Substitutions in a minibinder against a DUF4031 domain-containing protein

An arginine on one of the target's helices marks this site, offering a positive charge right beside the nonpolar side chain of a methionine. The target is a DUF4031 domain-containing protein from Burkholderiaceae, possibly a single domain of it, and the binder is a helical minibinder of 83 residues. All structures and binding outcomes here are computed by a model, and none is measured.

Target sequence: MTVYVDDMYLYPLGEFKTPSGRVMKMSHMVADTREELLAMAKAIGVAKKYLQKSGRHTEHFDICKSYRDKAIKAGAVAITMRQCSAMCVRRRETGSLGVPDETFAERAEGNRAPIDVHQTNPQPDGGSN

Starting binder: QNYKDALNDFIAFLFIAGSEAAEEIDKAKTTKELAKLLKKLLSGSPEEVYKEFKEKEKGKVTEKGFVELVKVMNEVIKELEKQ

Backbone model:
Amino acid sequence: MTVYVDDMYLYPLGEFKTPSGRVMKMSHMVADTREELLAMAKAIGVAKKYLQKSGRHTEHFDICKSYRDKAIKAGAVAITMRQCSAMCVRRRETGSLGVPDETFAERAEGNRAPIDVHQTNPQPDGGSN
Amino acid sequence: QNYKDALNDFIAFLFIAGSEAAEEIDKAKTTKELAKLLKKLLSGSPEEVYKEFKEKEKGKVTEKGFVELVKVMNEVIKELEKQ
């Protein structure tokens, strides 16, 4: 069981304003179990009260870049935001985040938008990229 | 980043944030259905859209970051409508 941290901090979406008015670049931190997630949060100094979506398949912390660096030093695995989303969807369907990839089980079965995290293979007939 | 990457990043953000819109978007089966849902979600000025998201989703994203996202997504919608 592993703790993961994504790369939202690289995007405009990752720019959060704290209650104190400070602007920070944030990422998501997820783990298969709440116990693992809370243990990593404690280890890097993130208060439990900032847990998001407790008990849901998207349960996570929002962490700034410096706490993201601390988590990686403590053994967290860096992933992309798209990997994070796909893994949370997998947890909803299977109970586990699984390994980092961008494959969505529901999307493979038509349960997600057609952006099946395109493998960037040109399509000879219908491709328009 | 091409429009497909921008689209997938936006959907990933909504999904992790637990947005109700993510569930509707996840059900879309064609690019035209997706474009219609995104236009509905993002209708109005970027500032009006931000106000609704901030109220409804309790998001912490800055207005600047969100408005930039909306502008990118408007271009994505145009690309989806071409397909």

Each mutant is built from and compared with the working design, the best binder up to that point. Substitutions are always in the binder, and the target's residues are identified as such.

1. D9→G + D26→P is predicted to be unfavorable for binding. In the starting design, binder D9 lies against target Y11 and M81 and forms a salt bridge with target R82, while binder D26 only grazes the target. The mutant cannot be placed reliably, so its contacts are unknown. Glycine removes the charge, and both new residues tend to destabilize helices, so either could be responsible.

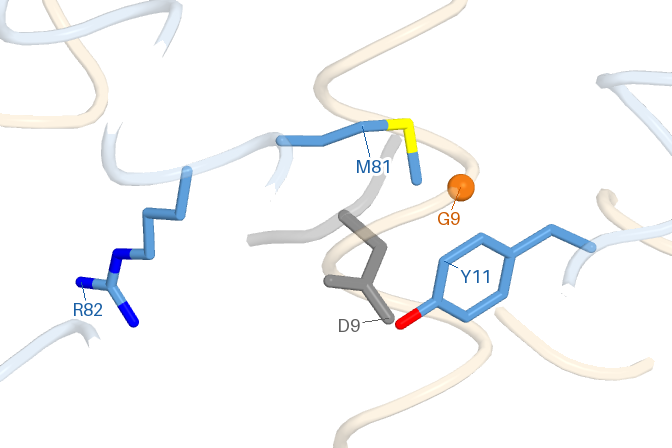
D9→G near target Y11, M81 and R82, with the old side chain in gray, the new residue in orange and the target's residues in blue. The close-ups each come from a single predicted structure, whose polar contacts are dashed; a bond that most other predictions lack is treated as absent in the text.

2. With L7→W + D26→L, the predicted affinity of the binder for the target falls. Both positions are peripheral, with binder L7 skimming target I115 and binder D26 skimming target R92 and R112. The model finds no dependable arrangement for the mutant, and such faint original contacts do not explain the loss.

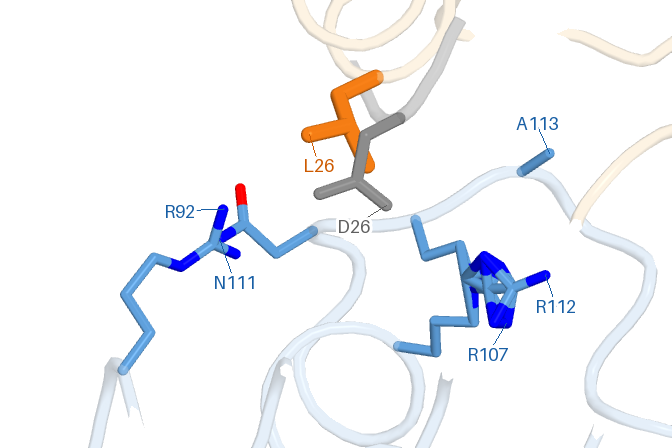
D26→L overlaid on the earlier pose, with target R92, R107, N111 and R112.

3. Binding is modelled for F15→V + L34→K, which helps it greatly. Binder F15, in helix 1, rests against target H57, T58, C88, V89 and R92, whereas valine only brushes that surface. Binder position 34 has no lasting target contact before or after. The pose shifts: binder D5 engages target R82 more closely and binder E23 gains a hydrogen bond to target H57, though binder T62 lets go of target E15. The ring may have been too bulky for the helix to seat well, but neither substitution is tested alone. Both enter the working design.

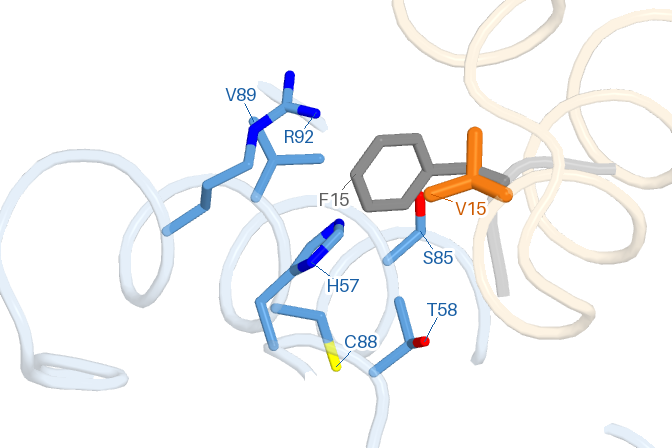
F15→V with target H57, T58, S85, C88, V89 and R92.

4. The model suggests that A6→W + I16→H leaves affinity far lower than before. Binder I16 sits in a pocket formed by target H28, H60, C84 and S85, and histidine stays there but loses target H60. Tryptophan reaches target L13, P114 and I115, where alanine had no regular partner. The binder moves, parting its D5 from target R82 and bringing its K34 near that like charge. A polar ring in the pocket and displacement by tryptophan are both plausible causes.

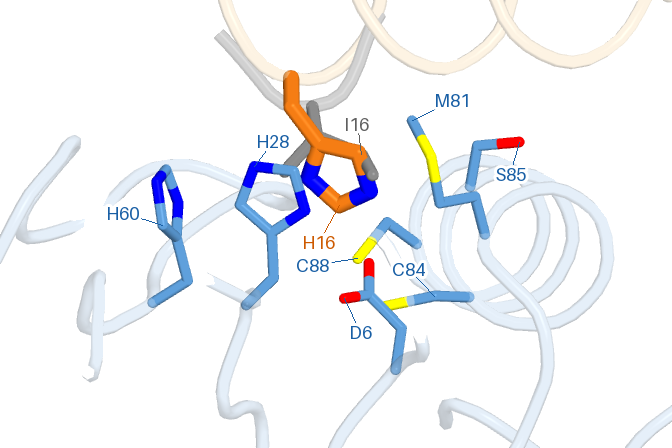
I16→H among target H28, H60, M81, C84 and S85.

5. If D9→W + I16→N is applied to the binder, binding is expected to go down sharply. The mutant gives up the salt bridge from binder D9 to target R82 and puts a polar amide where isoleucine filled the pocket by target H28 and C84. No trustworthy complex emerges, so the cost of these changes can only be inferred from the old contacts.

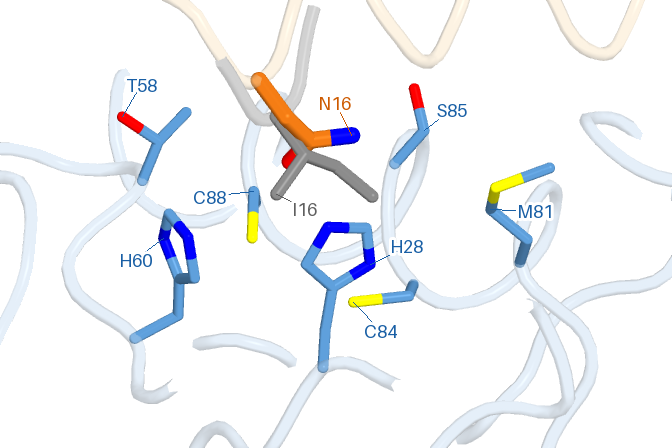
I16→N overlaid on the earlier pose, with target H28, H60, C84 and S85.

6. L42→I + G44→K is neutral for predicted binding. Binder position 42 in helix 3 and position 44 in the following loop make no persistent contact with the target in either version, which fits the result. Binder D5 loses some packing against target R82, and the working design is kept as it is.

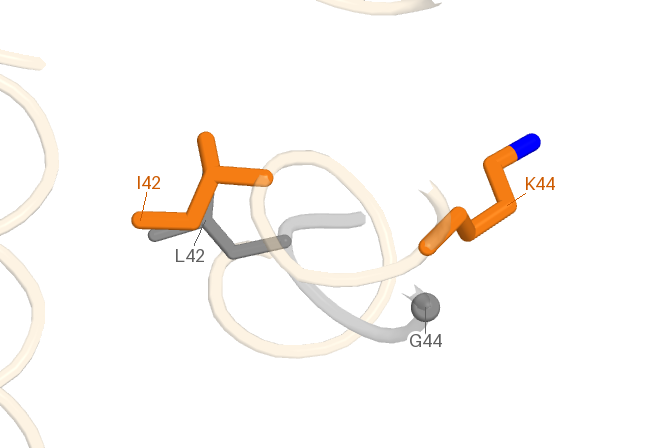
L42→I + G44→K, with no target residue near enough to be drawn.

7. With I16→Y + K60→H, computed affinity falls steeply. Tyrosine hydrogen-bonds to the backbone of target C84 and S85 and reaches target C88, but loses target H60. In the binder's loop, histidine trades the lysine's contacts with target F16 and D62 for a backbone hydrogen bond with target K17. The pose changes, and binder A17 and K56 lose their hydrogen bonds to target K53. Tyrosine may be too large for the pocket despite its new bonds, though the loop change could contribute.

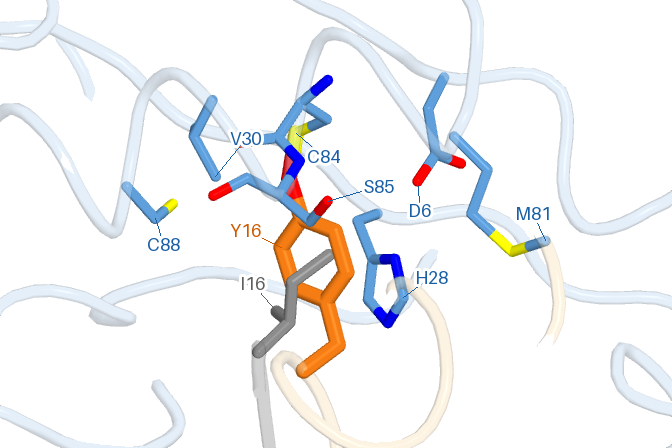
I16→Y with target H28, M81, C84, S85 and C88.

8. Binding is evaluated for K60→G alone, which helps it in the model. The lysine lies against target F16 and forms a salt bridge with target D62, and glycine scarcely reaches either. As the binder repositions, its I16, F53 and K54 gain hydrogen bonds to target T58, K53 and Q52 respectively, while its D5 separates from target R82. Releasing the lysine's pairing may let the binder settle more favorably. G60 is carried forward.

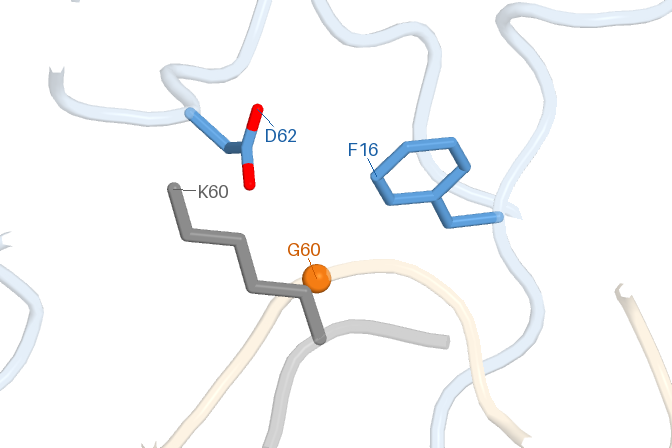
K60→G beside target F16 and D62, with the earlier binder overlaid on the new pose.

9. The model suggests that G59→S + L69→Q leaves affinity much higher than before. Binder loop position 59 moves from a glancing contact with target Y50 and Q52 to an equally light one with target F16. In helix 5, glutamine lies against target L13 as leucine did. The pose shifts again, so that binder D9 hydrogen-bonds to target Y11 and binder F10 meets target L13, while the hydrogen bonds just gained by binder I16 and F53 disappear. The benefit seems to come from this reseating and cannot be assigned to either substitution. Both join the working design.

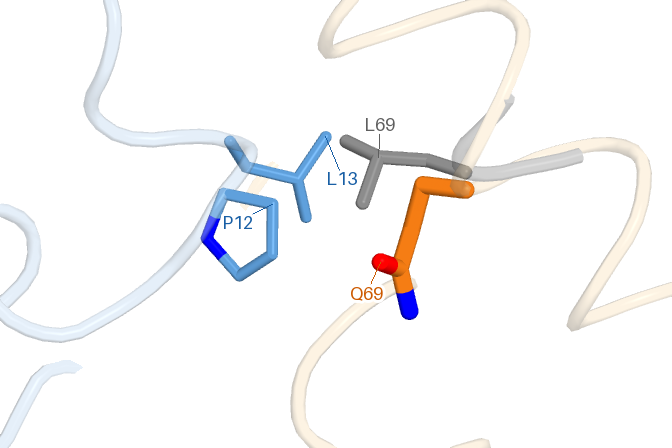
L69→Q beside target P12 and L13, with the earlier binder overlaid on the new pose.

10. If F13→L + E20→W is applied, predicted binding goes down by a wide margin. Binder F13 spans a hydrophobic patch of target M8, L13, F16 and M81, and leucine no longer reaches target F16. Tryptophan removes the salt bridge from binder E20 to target R56 and finds no stable partner. Binder E23 also loses its packing against target H57 and V89. Poorer coverage of the patch, the missing charge or both may account for the drop.

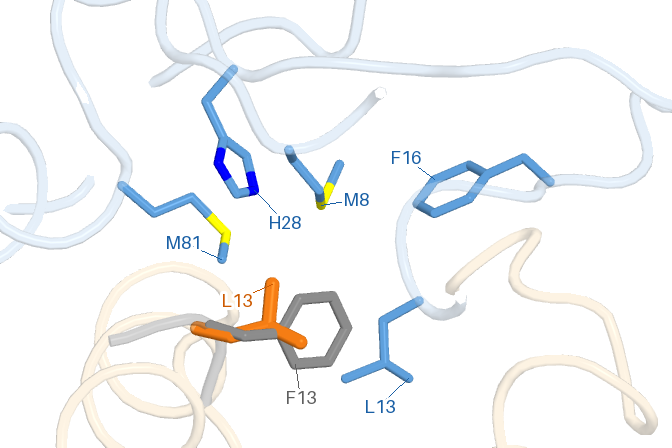
F13→L with target M8, L13, F16, H28 and M81.

11. A17→F + T62→N is strongly unfavorable for modelled binding. Binder position 17 keeps its backbone hydrogen bond to target K53, and the added ring gains nothing. Binder T62 lies along a target strand, and asparagine preserves its backbone pairing with target E15 but loses the additional hydrogen bond to that residue and the packing against target F16 and V23. Threonine's hydroxyl and methyl groups probably suit this edge better, although the bulk of phenylalanine may also matter.

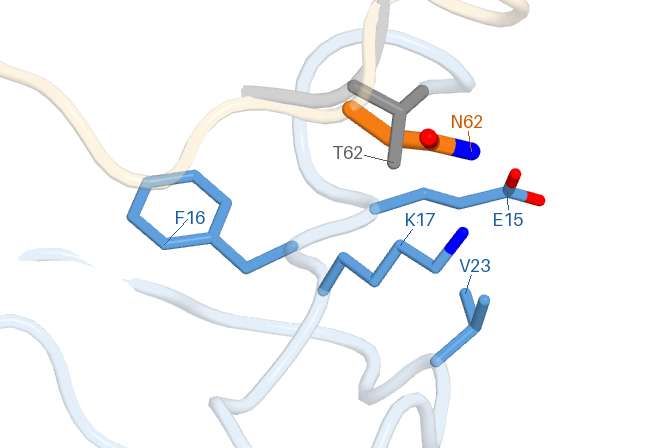
T62→N with target E15, F16, K17 and V23.

12. With G60→Y, predicted affinity stays about where it was. The backbone hydrogen bond with target K17 survives, and the ring settles against target F16 and P19. Binder D9 gains a salt bridge with target R82, while binder F13 loses touch with target F16. The position evidently has room for a large side chain, with no net benefit, so the working design keeps glycine.

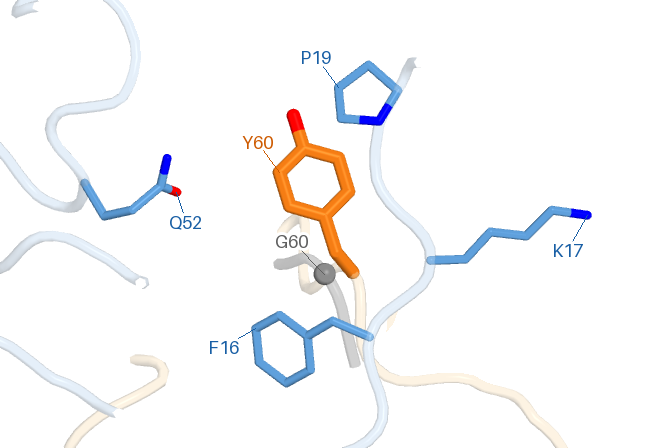
G60→Y with target F16, K17, P19 and Q52.

13. Binding is computed for F10→P + I16→A, which hurts it badly. Proline loses the contact between binder F10 and target L13, and alanine only skims the pocket that isoleucine filled. Binder F13 also loses target M81, and binder E23 no longer rests against target H57 and V89. An underfilled pocket and a proline within helix 1 are both likely liabilities, and this mutant does not separate them.

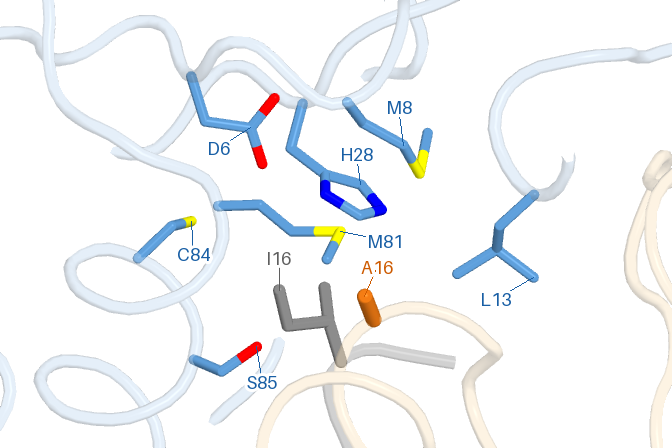
I16→A with target M8, L13, H28, M81, C84 and S85.

14. The model puts affinity far lower than before with A12→L + E23→G. Binder A12 fits against target M81 and R82, whereas leucine meets target S85 instead, and nearby binder N8 and D9 lose contact with target R82 and Y11 respectively. Glycine erases all that binder E23 supplies from helix 2: a salt bridge with target R92, a hydrogen bond to target H57, and packing against target H57 and V89. Crowding at one position may compound the loss at the other.

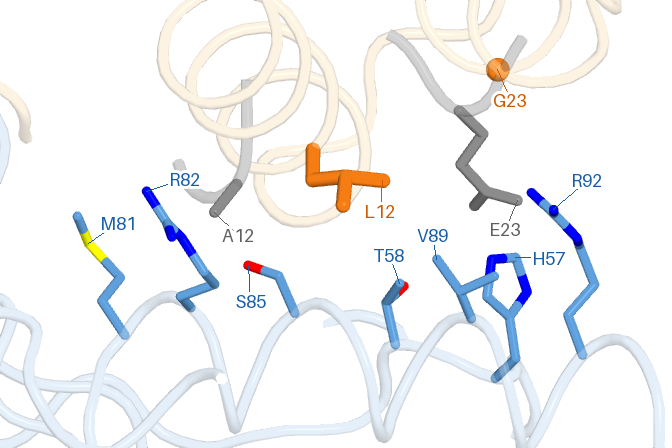
A12→L + E23→G with target H57, M81, R82, S85, V89 and R92.

15. If E23→D + E57→N is applied, binding is expected to go down. Aspartate keeps the salt bridge with target R92 but not the contacts with target H57 and V89, presumably because it is shorter. In helix 4, asparagine keeps the backbone hydrogen bond to target K53 but lacks the charge for the glutamate's salt bridge to that residue. Binder K27 also comes near the like charge of target R92. Both reach and charge may be at work.

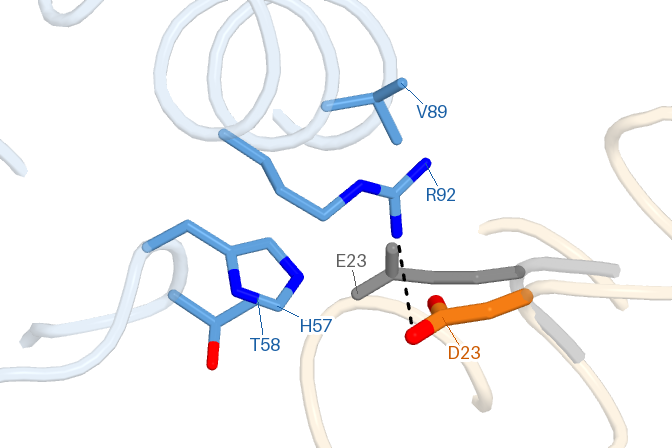
E23→D with target H57, T58, V89 and R92.

16. F10→W is predicted to be neutral for binding. Either aromatic ring lies against target L13, although binder V61 loses its own contact with that leucine in the mutant. The larger ring appears to fit without adding anything, and the working design retains F10.

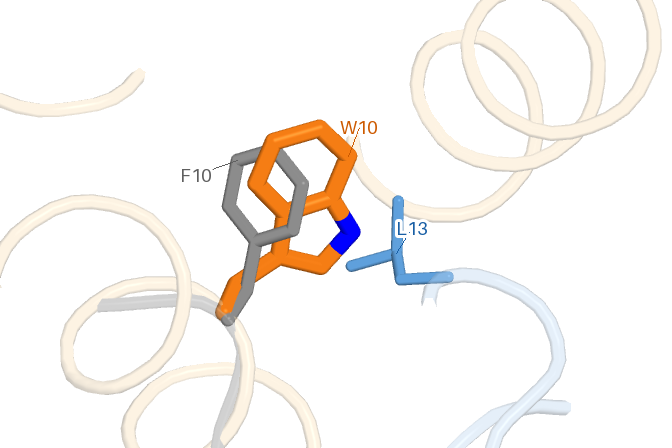
F10→W beside target L13.

17. With G60→Q + V61→P, modelled affinity falls. Glutamine preserves the backbone hydrogen bond with target K17, but proline touches only target F16, where valine also reached target L13. The pose shifts, and neighboring binder T62 loses a hydrogen bond to target E15 and its packing against target F16. Since binder position 60 accepts tyrosine, a loop constrained by proline is the likelier cause, though it is not isolated.

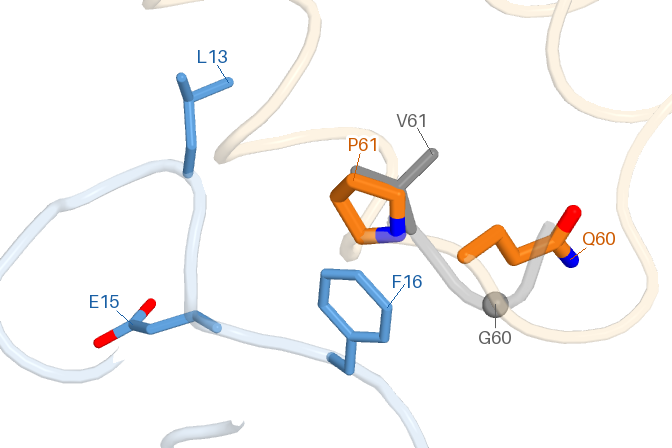
G60→Q + V61→P with target L13, E15 and F16.

18. Binding is modelled for F10→D + F66→D, which hurts it severely. Binder F10 rests against target L13 and binder F66, in helix 5, just brushes it. The mutant has no reliable placement on the target. Carboxylates are poor partners for a leucine, and losing both rings may also weaken the binder's own hydrophobic core.

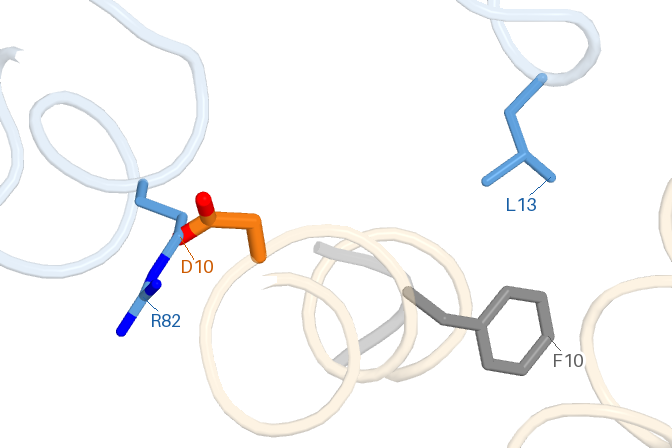
F10→D overlaid on the earlier pose, with target L13 and R82.

The best design overall is mutant 9, which carries F15→V + L34→K + G59→S + K60→G + L69→Q. It is predicted to bind far better than the starting design, and its interface is modelled with confidence.

Final binder: QNYKDALNDFIAFLVIAGSEAAEEIDKAKTTKEKAKLLKKLLSGSPEEVYKEFKEKEKSGVTEKGFVEQVKVMNEVIKELEKQ

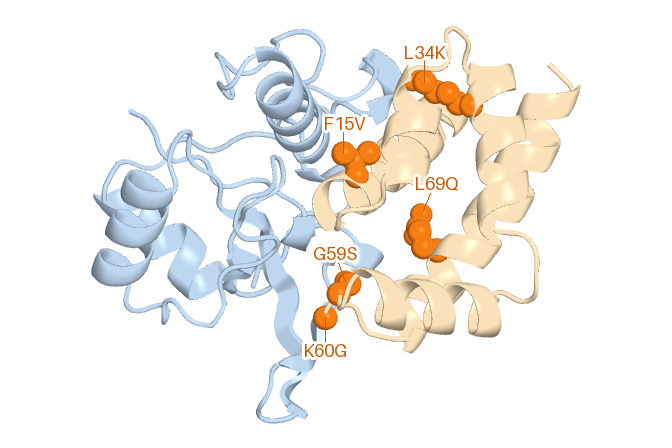
The whole final complex, with the target in pale blue, the binder in pale orange and the side chains that differ from the start as orange spheres.

The predictions favor a binder whose first helix presents a closely fitted nonpolar face. That means a medium aliphatic side chain at position 16 for the pocket of target H28, H60, C84 and S85, phenylalanine at 13 for the patch around target M8 and M81, and an aromatic ring at 10 for target L13. Alanine at 12 and valine at 15 appear preferable to the larger residues seen there. Around this face, the favored design sets acidic side chains against the target's basic ones, with binder D5, E20, E23 and E57 pairing with target R82, R56, R92 and K53 respectively. Binder D9 hydrogen-bonds to target Y11, and glutamate at binder position 23 is long enough to reach target H57 as well.

Along the target strand from E15 to K17, the predictions favor a binder loop that pairs through its backbone, with glycine or tyrosine at 60, valine at 61 and threonine at 62. Most of these preferences are inferred from paired substitutions, so they are less certain for any one position. On that evidence, the changes to avoid in the binder are polar, very small or aromatic residues at 16, proline in the contacting helices or loop, negative charge facing target L13, and removal of the acidic side chains around the nonpolar face.